Sequential edits to a nanobody against a bacterial acyl-CoA thioester hydrolase

The target is an acyl-CoA thioester hydrolase from Bacteria, and the sequence shown may be one domain of it. Enzymes of this class split the thioester bond that joins an acyl group to coenzyme A. The binder is a nanobody, a single antibody domain that contacts its target mainly through three loops, CDR1 to CDR3.

Target sequence: MQQLKRSAMSETVFSFPVRVYYEDTDAGGIVYYANYLKFFERARTEWLRALGIEQDLLLSKNVAFVVTQVLMDNKKPAKFNELLTVSSQISTLKQASIVFIQKIHNVAGDLVCSATIKVACVAPQEMKARAIPADITEVLSGGR

Starting binder sequence: EVQLVESGGGLVQAGGSLRLSCVASGITFSNGFNAWYRQPPGNERDWVATIVGGEEFYADSVKGRFTVSRDNAKNTLYLQMNSLEPEDTATYYCWDLTNDIWGQGTLVTVSS

Computed backbone of the complex, before any changes:
Amino acid sequence: MQQLKRSAMSETVFSFPVRVYYEDTDAGGIVYYANYLKFFERARTEWLRALGIEQDLLLSKNVAFVVTQVLMDNKKPAKFNELLTVSSQISTLKQASIVFIQKIHNVAGDLVCSATIKVACVAPQEMKARAIPADITEVLSGGR
Amino acid sequence: EVQLVESGGGLVQAGGSLRLSCVASGITFSNGFNAWYRQPPGNERDWVATIVGGEEFYADSVKGRFTVSRDNAKNTLYLQMNSLEPEDTATYYCWDLTNDIWGQGTLVTVSS
Repeated sequence: MQQLKRSAMSETVFSFPVRVYYEDTDAGGIVYYANYLKFFERARTEWLRALGIEQDLLLSKNVAFVVTQVLMDNKKPAKFNELLTVSSQISTLKQASIVFIQKIHNVAGDLVCSATIKVACVAPQEMKARAIPADITEVLSGGR
Repeated sequence: EVQLVESGGGLVQAGGSLRLSCVASGITFSNGFNAWYRQPPGNERDWVATIVGGEEFYADSVKGRFTVSRDNAKNTLYLQMNSLEPEDTATYYCWDLTNDIWGQGTLVTVSS
């Protein structure tokens, strides 16, 4: 459906700034690559918060999102004290899962890291997959 | 539709000043990552300056001479260029990271 998304230029992307601290780096002052996953998680959390979705409230209602797959490409190192920008967008929204495309850029606009991250909606008390609540799906489908 | 439109380029003598503008339509700059790049004739596009998270960042070659700023009420990004040198000759582009969109560019020519 090539003509389906004529407005692709304005598809929702969320940006979140992250300062690199010493705790994020190895001895050489370079971000240890696994810590990019933490930056991605903070960005997803803040995006949901901006959409009015409070994950602690969801947890109290036996709803949580858990990461099931990560495909990550490291392009360029990031250093202590750099200000990074994490961009996040949803590439796929299904009944019980979400696929995020997330990227990290430095202040010069270089791509530092990119990832495709799949999350599943679960009922943590039963440790079972469940459908994403309809009100959340509605918010995420609006791309706001 | 989403567009970035640069203006303010032109011919200026070395030592002179220019102020470039980039007006956004279809999006709001707000507190996002916005940047200026330049492409000298026959060369690759180089980073010039970024404004993000309330902070300004500059390439070493322009530090102290150029100032990036943003007026959210006018939805406009600016680049104030002072003490221009012939090496500053380039097409200048505005970029919005969030939407990954570039302007068409505005040519700056600095004559000796």

Residues are numbered sequentially along each chain, not by an antibody scheme. All structures and binding effects here are computational predictions, and only experiments could confirm them.

The modelled site on the target combines strand residues Ser15, Arg19, Leu83, Thr85 and His105 with loop residues Val13 and Asn106 to Gly109. It is a mixed surface: Leu83 and Val107 are greasy, Arg19 is charged, and the 106–109 loop exposes backbone that can hydrogen-bond. In the starting design, the binder's framework residues Tyr37 and Trp47 and its CDR2 residue Thr50 hydrogen-bond to the backbone of that loop, at Ala108 (Tyr37) and Val107 (Trp47 and Thr50). Phe33 in CDR1, Glu55 and Phe57 in CDR2, and Trp95, Leu97 and Thr98 in CDR3 supply the other contacts.

Each round edits the parent, meaning the best-ranked design up to that point. An edited design replaces the parent only if it is predicted to be better.

1. The edit is Thr98Lys, in CDR3. In the parent, Thr98 packs against the target's Val13 and hydrogen-bonds to its Ser15. With Thr98Lys in place, the target is predicted to be engaged far worse than by the parent, so Thr98 stays. The model does not settle on a reliable placement for the edited binder, and no new contacts can be read. A likely reason is that lysine is too long and too charged for a spot where a small side chain meets both a greasy and a polar neighbor.

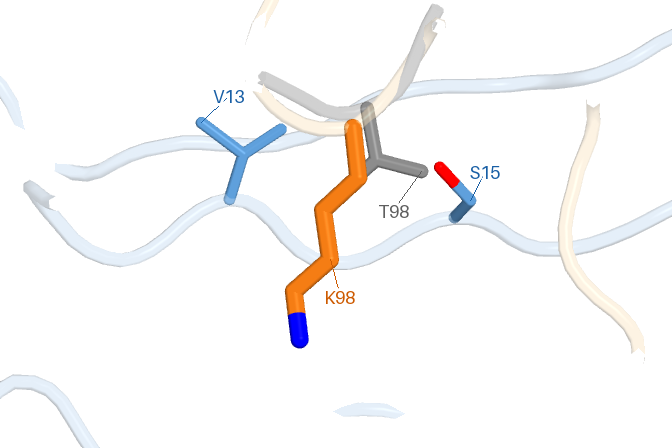
Thr98Lys, with the old side chain in gray, the new one in orange and the target's Val13 and Ser15 in blue, the variant being laid onto the earlier design's pose. Dashes in these pictures mark polar contacts in a single prediction; the discussion ignores those that don't recur across predictions.

2. The edit is Leu97Tyr, also in CDR3. Leu97 packs against the target's Thr85 and His105. In comparison to the parent, the binder carrying Leu97Tyr shows a large predicted loss of affinity for the target, and Leu97 is kept. Again the model gives no dependable pose. Tyrosine is bulkier than leucine and carries a hydroxyl, so it probably does not fit the space that leucine fills.

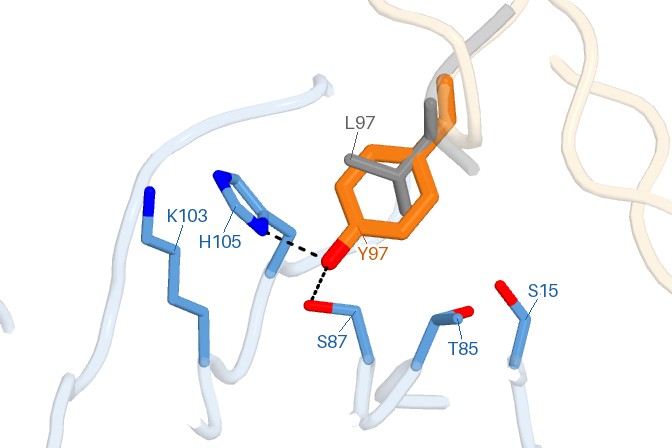
Leu97Tyr, drawn with the target's Ser15, Thr85, Ser87, Lys103 and His105.

3. The edit is Gly53Arg, in CDR2. Gly53 makes no steady contact with the target. The predicted binding outlook for Gly53Arg is strongly negative, and the parent is unchanged. The binder cannot be placed with confidence, so the contacts themselves explain little. One inference is that a long, charged side chain crowds a position where glycine adds no bulk.

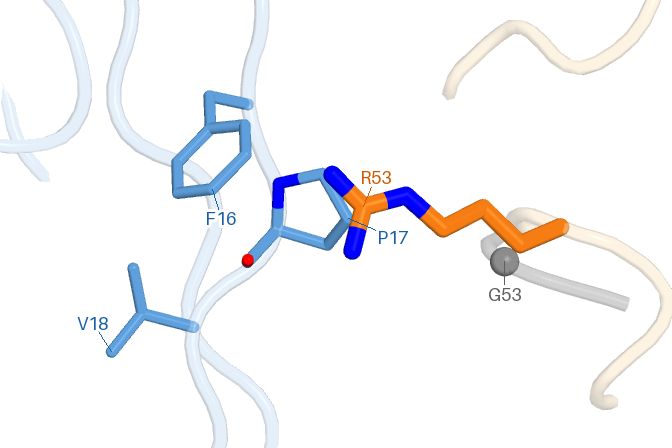
Gly53Arg, drawn with the target's Phe16, Pro17 and Val18, the variant being laid onto the earlier design's pose.

4. The edits are Phe57Glu/Asn99Asp. Phe57, in CDR2, packs against the target's Leu83 and Val107, while Asn99, in CDR3, has no steady target contact. It is through Phe57Glu/Asn99Asp that the binder is modified, and its predicted affinity for the target falls sharply; neither edit is carried forward. No trustworthy pose emerges. Glutamate would set a negative charge against two greasy residues, which plausibly hurts, but the round does not separate the two edits.

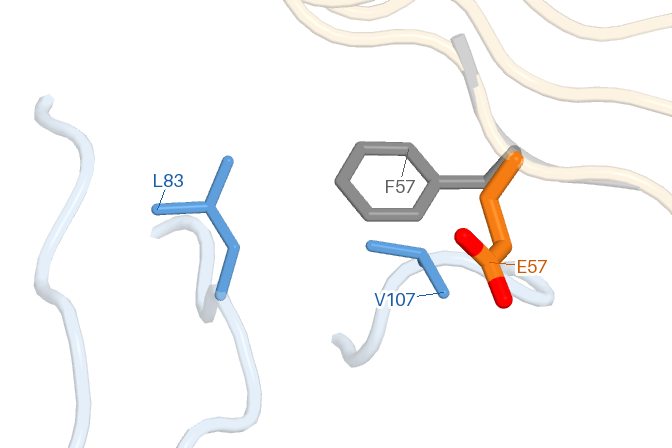
Phe57Glu, drawn with the target's Leu83 and Val107, the variant being laid onto the earlier design's pose.

5. The edit is Trp95Arg, in CDR3. Trp95 packs against the target's Gly109. With Trp95Arg in place, the target is predicted to be engaged better than by the parent, and the edited design becomes the new parent. Arg95 itself makes only marginal contact with Gly109. The neighbors move instead: Phe33 leaves Val107 for Thr85 and His105, and Leu97 trades those two residues for Gly109. Replacing the bulky tryptophan may let these side chains resettle, though the contacts do not clearly account for the gain.

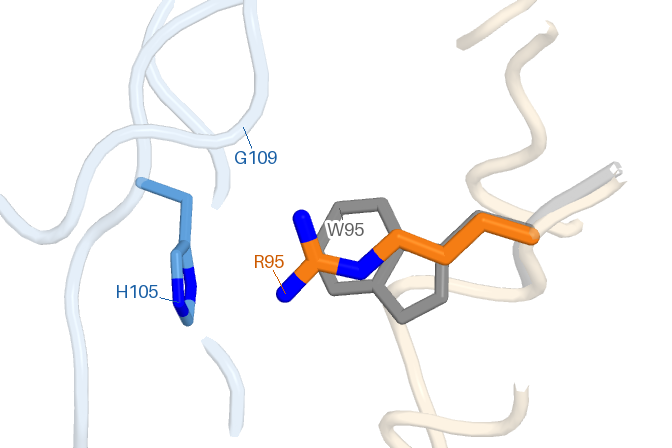
Trp95Arg, drawn with the target's His105 and Gly109.

6. The edits are Thr28Ile/Ser30Gly, both in CDR1. Neither Thr28 nor Ser30 has a steady contact with the target. In comparison to the parent, the binder carrying Thr28Ile/Ser30Gly shows a predicted gain in affinity for the target, and both edits are carried forward. Ile28 and Gly30 still do not touch the target. Elsewhere, Phe33 returns to Val107 and Gly109, and Arg95 now hydrogen-bonds to the backbone of Gly109. Any benefit is therefore probably indirect, and the round does not show which edit matters.

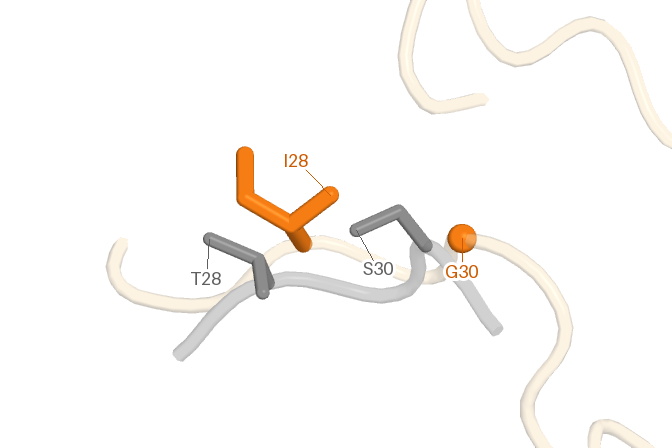
Thr28Ile/Ser30Gly, with no target residue close enough to be drawn.

7. The edit is Phe33Tyr, in CDR1. Phe33 packs against the target's Val107 and Gly109. The binding outlook for Phe33Tyr is predicted to be negative, and Phe33 stays. Tyr33 keeps its packing on Val107 and hydrogen-bonds to the backbone of Asn106, Val107 and Gly109, but it no longer packs on Gly109. These contacts do not explain the decline, since on paper the added hydroxyl finds partners.

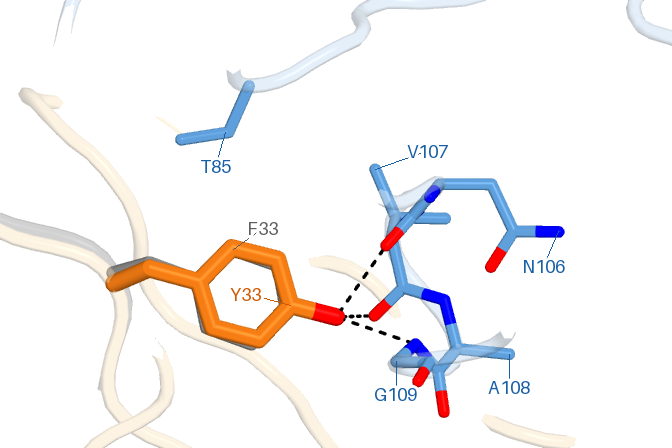
Phe33Tyr, drawn with the target's Thr85, Asn106, Val107, Ala108 and Gly109.

8. The edit is Leu97Phe, in CDR3. In the current parent, Leu97 packs against the target's Thr85 and His105. It is through Leu97Phe that the binder is modified, and its predicted affinity for the target falls steeply, so Leu97 remains. The whole pose shifts. Phe97 packs on His105 and Gly109 but gives up Thr85, Phe33 loses Gly109, Thr98 loses Val13, and the hydrogen bond from Arg95 to Gly109 disappears. The larger aromatic ring probably cannot take leucine's place without pushing neighboring contacts apart.

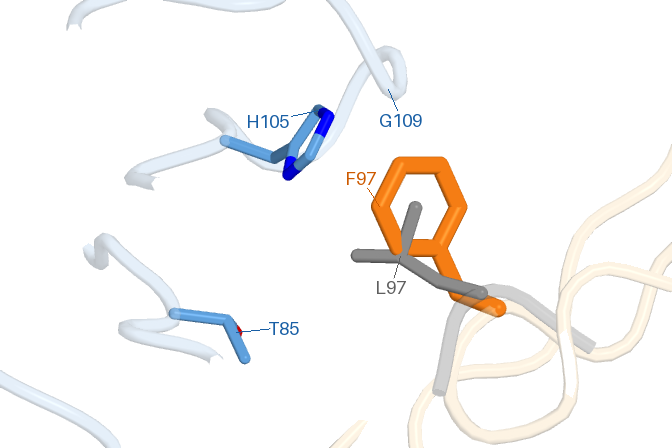
Leu97Phe, drawn with the target's Thr85, His105 and Gly109.

9. The edit is Leu97Gly, at the same CDR3 position, where leucine packs against the target's Thr85 and His105. With Leu97Gly in place, the target is predicted to be engaged far worse than by the parent, and Leu97 is retained. The model finds no reliable pose. Glycine has no side chain with which to replace leucine's packing, which is the likely reason.

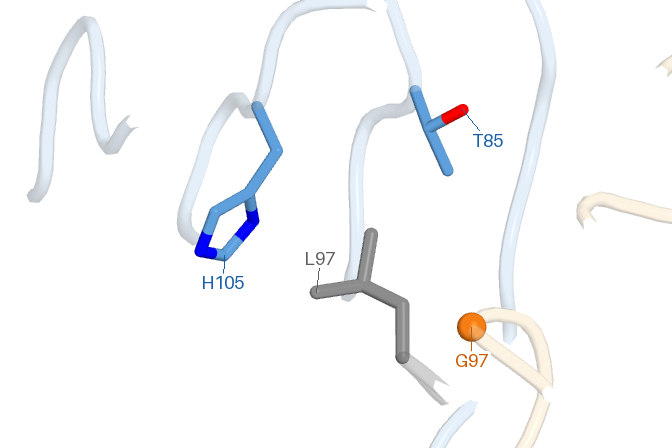
Leu97Gly, drawn with the target's Thr85 and His105.

10. The edit is Phe33His, in CDR1. Phe33 packs against the target's Val107 and Gly109. In comparison to the parent, the binder carrying Phe33His shows a predicted gain in affinity for the target, and His33 is carried forward. It hydrogen-bonds to Thr85 and to the backbone of Val107 while still packing on Val107, and Thr98 gains packing on Ser15. Histidine probably suits this spot because it is both aromatic and polar, and smaller than tyrosine.

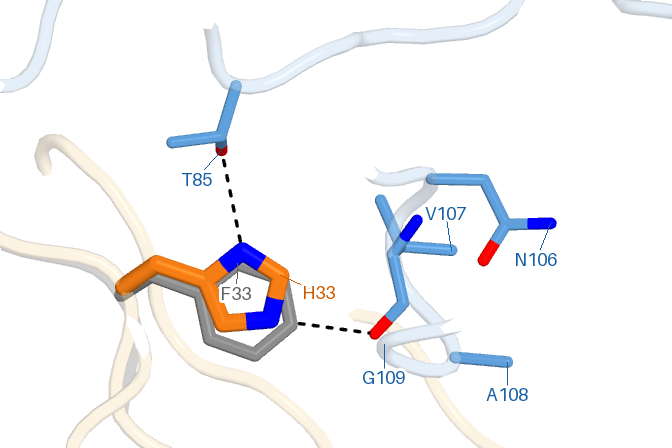
Phe33His, drawn with the target's Thr85, Asn106, Val107, Ala108 and Gly109.

11. The edit is Ile28Thr, in CDR1, which restores the starting residue at that position. Ile28 has no steady contact with the target. The binding outlook for Ile28Thr is predicted to be neutral, and the parent keeps Ile28. Thr28 does not reach the target either, which fits the lack of effect. The result also hints that Thr28Ile contributed little to the earlier paired gain, although the parent has since changed at position 33.

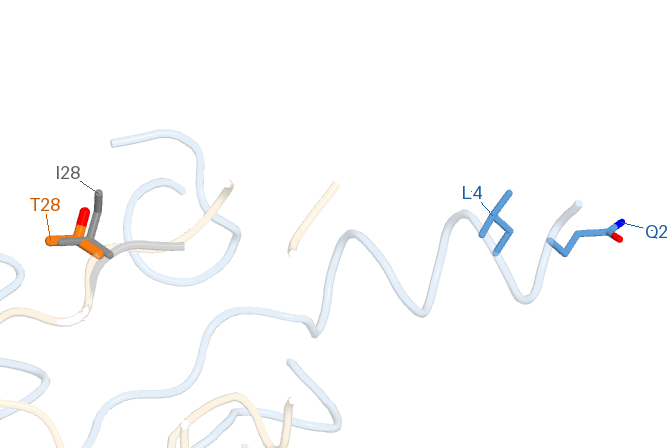
Ile28Thr, drawn with the target's Gln2 and Leu4.

12. The edit is Phe57Leu, in CDR2. Phe57 packs against the target's Leu83 and Val107. It is through Phe57Leu that the binder is modified, and its predicted affinity for the target falls by a large margin, so Phe57 stays. Leu57 still packs on Leu83 but no longer on Val107. His33 gains packing on Thr85, while Leu97 swaps Thr85 for Gly109 and Thr98 loses its packing on Ser15. Leucine is greasy but smaller than phenylalanine and has no flat ring, so it probably cannot cover both target residues.

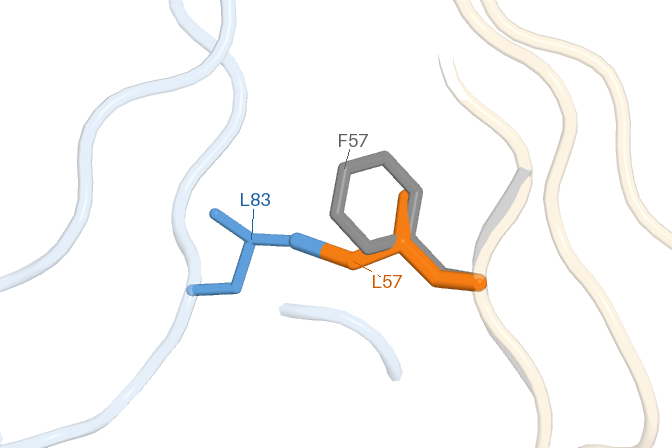
Phe57Leu, drawn with the target's Leu83, the old binder being laid onto the new pose.

13. The edits are Phe57Tyr/Arg95Leu. Phe57 packs against the target's Leu83 and Val107, and Arg95, in CDR3, hydrogen-bonds to the backbone of Gly109. With Phe57Tyr/Arg95Leu in place, the target is predicted to be engaged far worse than by the parent, and both edits are dropped. No confident placement is available. Leucine cannot form the side-chain hydrogen bond that arginine makes, and tyrosine brings a hydroxyl to a greasy contact; either could contribute, and the round cannot tell them apart.

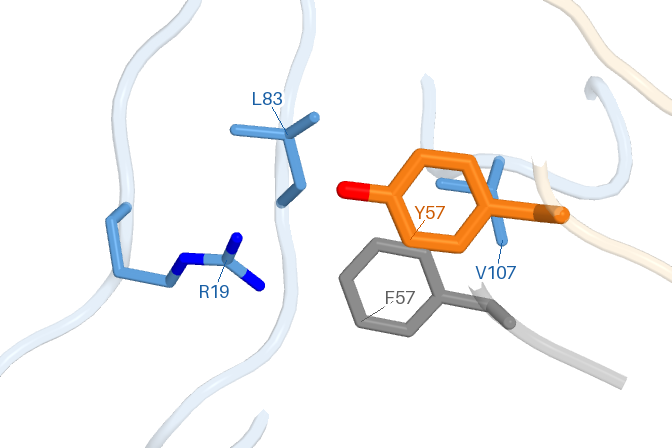
Phe57Tyr, drawn with the target's Arg19, Leu83 and Val107.

14. The edit is Leu97His, in CDR3. Leu97 packs against the target's Thr85 and His105. In comparison to the parent, the binder carrying Leu97His shows a predicted loss of affinity for the target, and Leu97 is kept. His97 packs on Gly109 instead, His33 gains packing on Thr85, and Arg95 loses its hydrogen bond to Gly109. A polar ring is probably a poor substitute for leucine's compact, greasy side chain here.

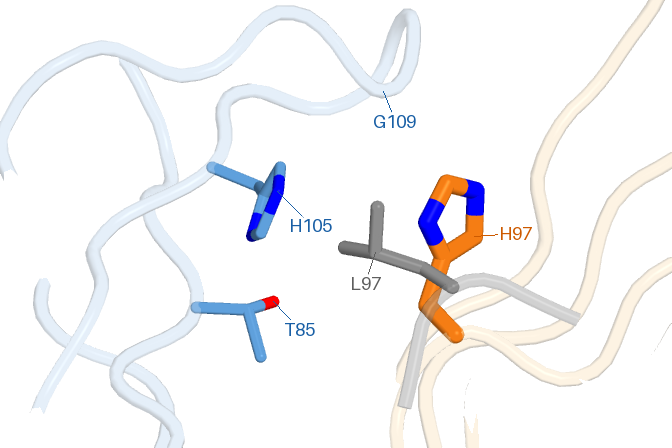
Leu97His, drawn with the target's Thr85, His105 and Gly109.

15. The edit is Glu55Tyr, in CDR2. Glu55 forms a salt bridge with the target's Arg19. The binding outlook for Glu55Tyr is predicted to be strongly negative, and Glu55 stays. Tyr55 packs on Leu83, and His33 gains packing on Thr85, but the salt bridge is gone. Losing the negative charge opposite Arg19 is the likely reason, and the new packing does not seem to make up for it.

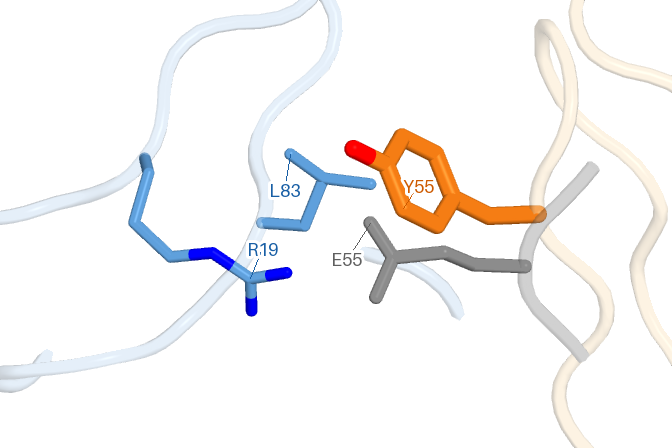
Glu55Tyr, drawn with the target's Arg19 and Leu83.

The best design overall is the parent from round 10, which carries Thr28Ile, Ser30Gly, Phe33His and Trp95Arg. It is predicted to bind far better than the starting design.

Final binder sequence: EVQLVESGGGLVQAGGSLRLSCVASGIIFGNGHNAWYRQPPGNERDWVATIVGGEEFYADSVKGRFTVSRDNAKNTLYLQMNSLEPEDTATYYCRDLTNDIWGQGTLVTVSS

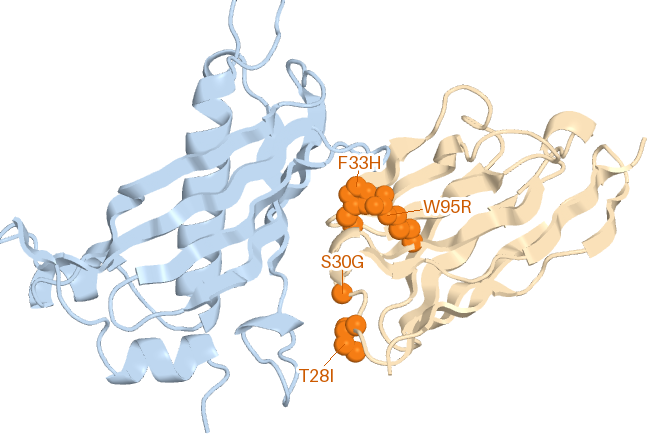
The whole final complex, with the target in pale blue, the binder in pale orange and the side chains that differ from the start as orange spheres.

The predictions favor a binder that matches each part of this mixed surface. At position 97, leucine fits best against the target's Thr85 and His105: tyrosine, phenylalanine, histidine and glycine are all predicted to be worse, so both rings and an absent side chain are best avoided. Position 57 favors phenylalanine, which spans Leu83 and Val107. Leucine alone falls short there, while glutamate and tyrosine were tried only alongside other edits. Position 55 favors a negative charge to pair with Arg19, and position 98 a small residue such as threonine, which can both pack and hydrogen-bond, rather than lysine.

Position 33 favors histidine, which combines packing on Val107 with hydrogen bonds; tyrosine's hydrogen bonds bring no predicted benefit, so counting such bonds is not a safe guide. Position 95 favors arginine over tryptophan, while the case against leucine is clouded by its paired edit. Away from direct contact, glycine at 53 is better left without a bulky charge, and position 28 appears to tolerate either isoleucine or threonine. Glycine at 30 may help, but it was never tested alone. Tyr37, Trp47 and Thr50 hold the backbone of the 107–108 loop throughout the final model; they were never edited, so their importance is inferred from contacts only.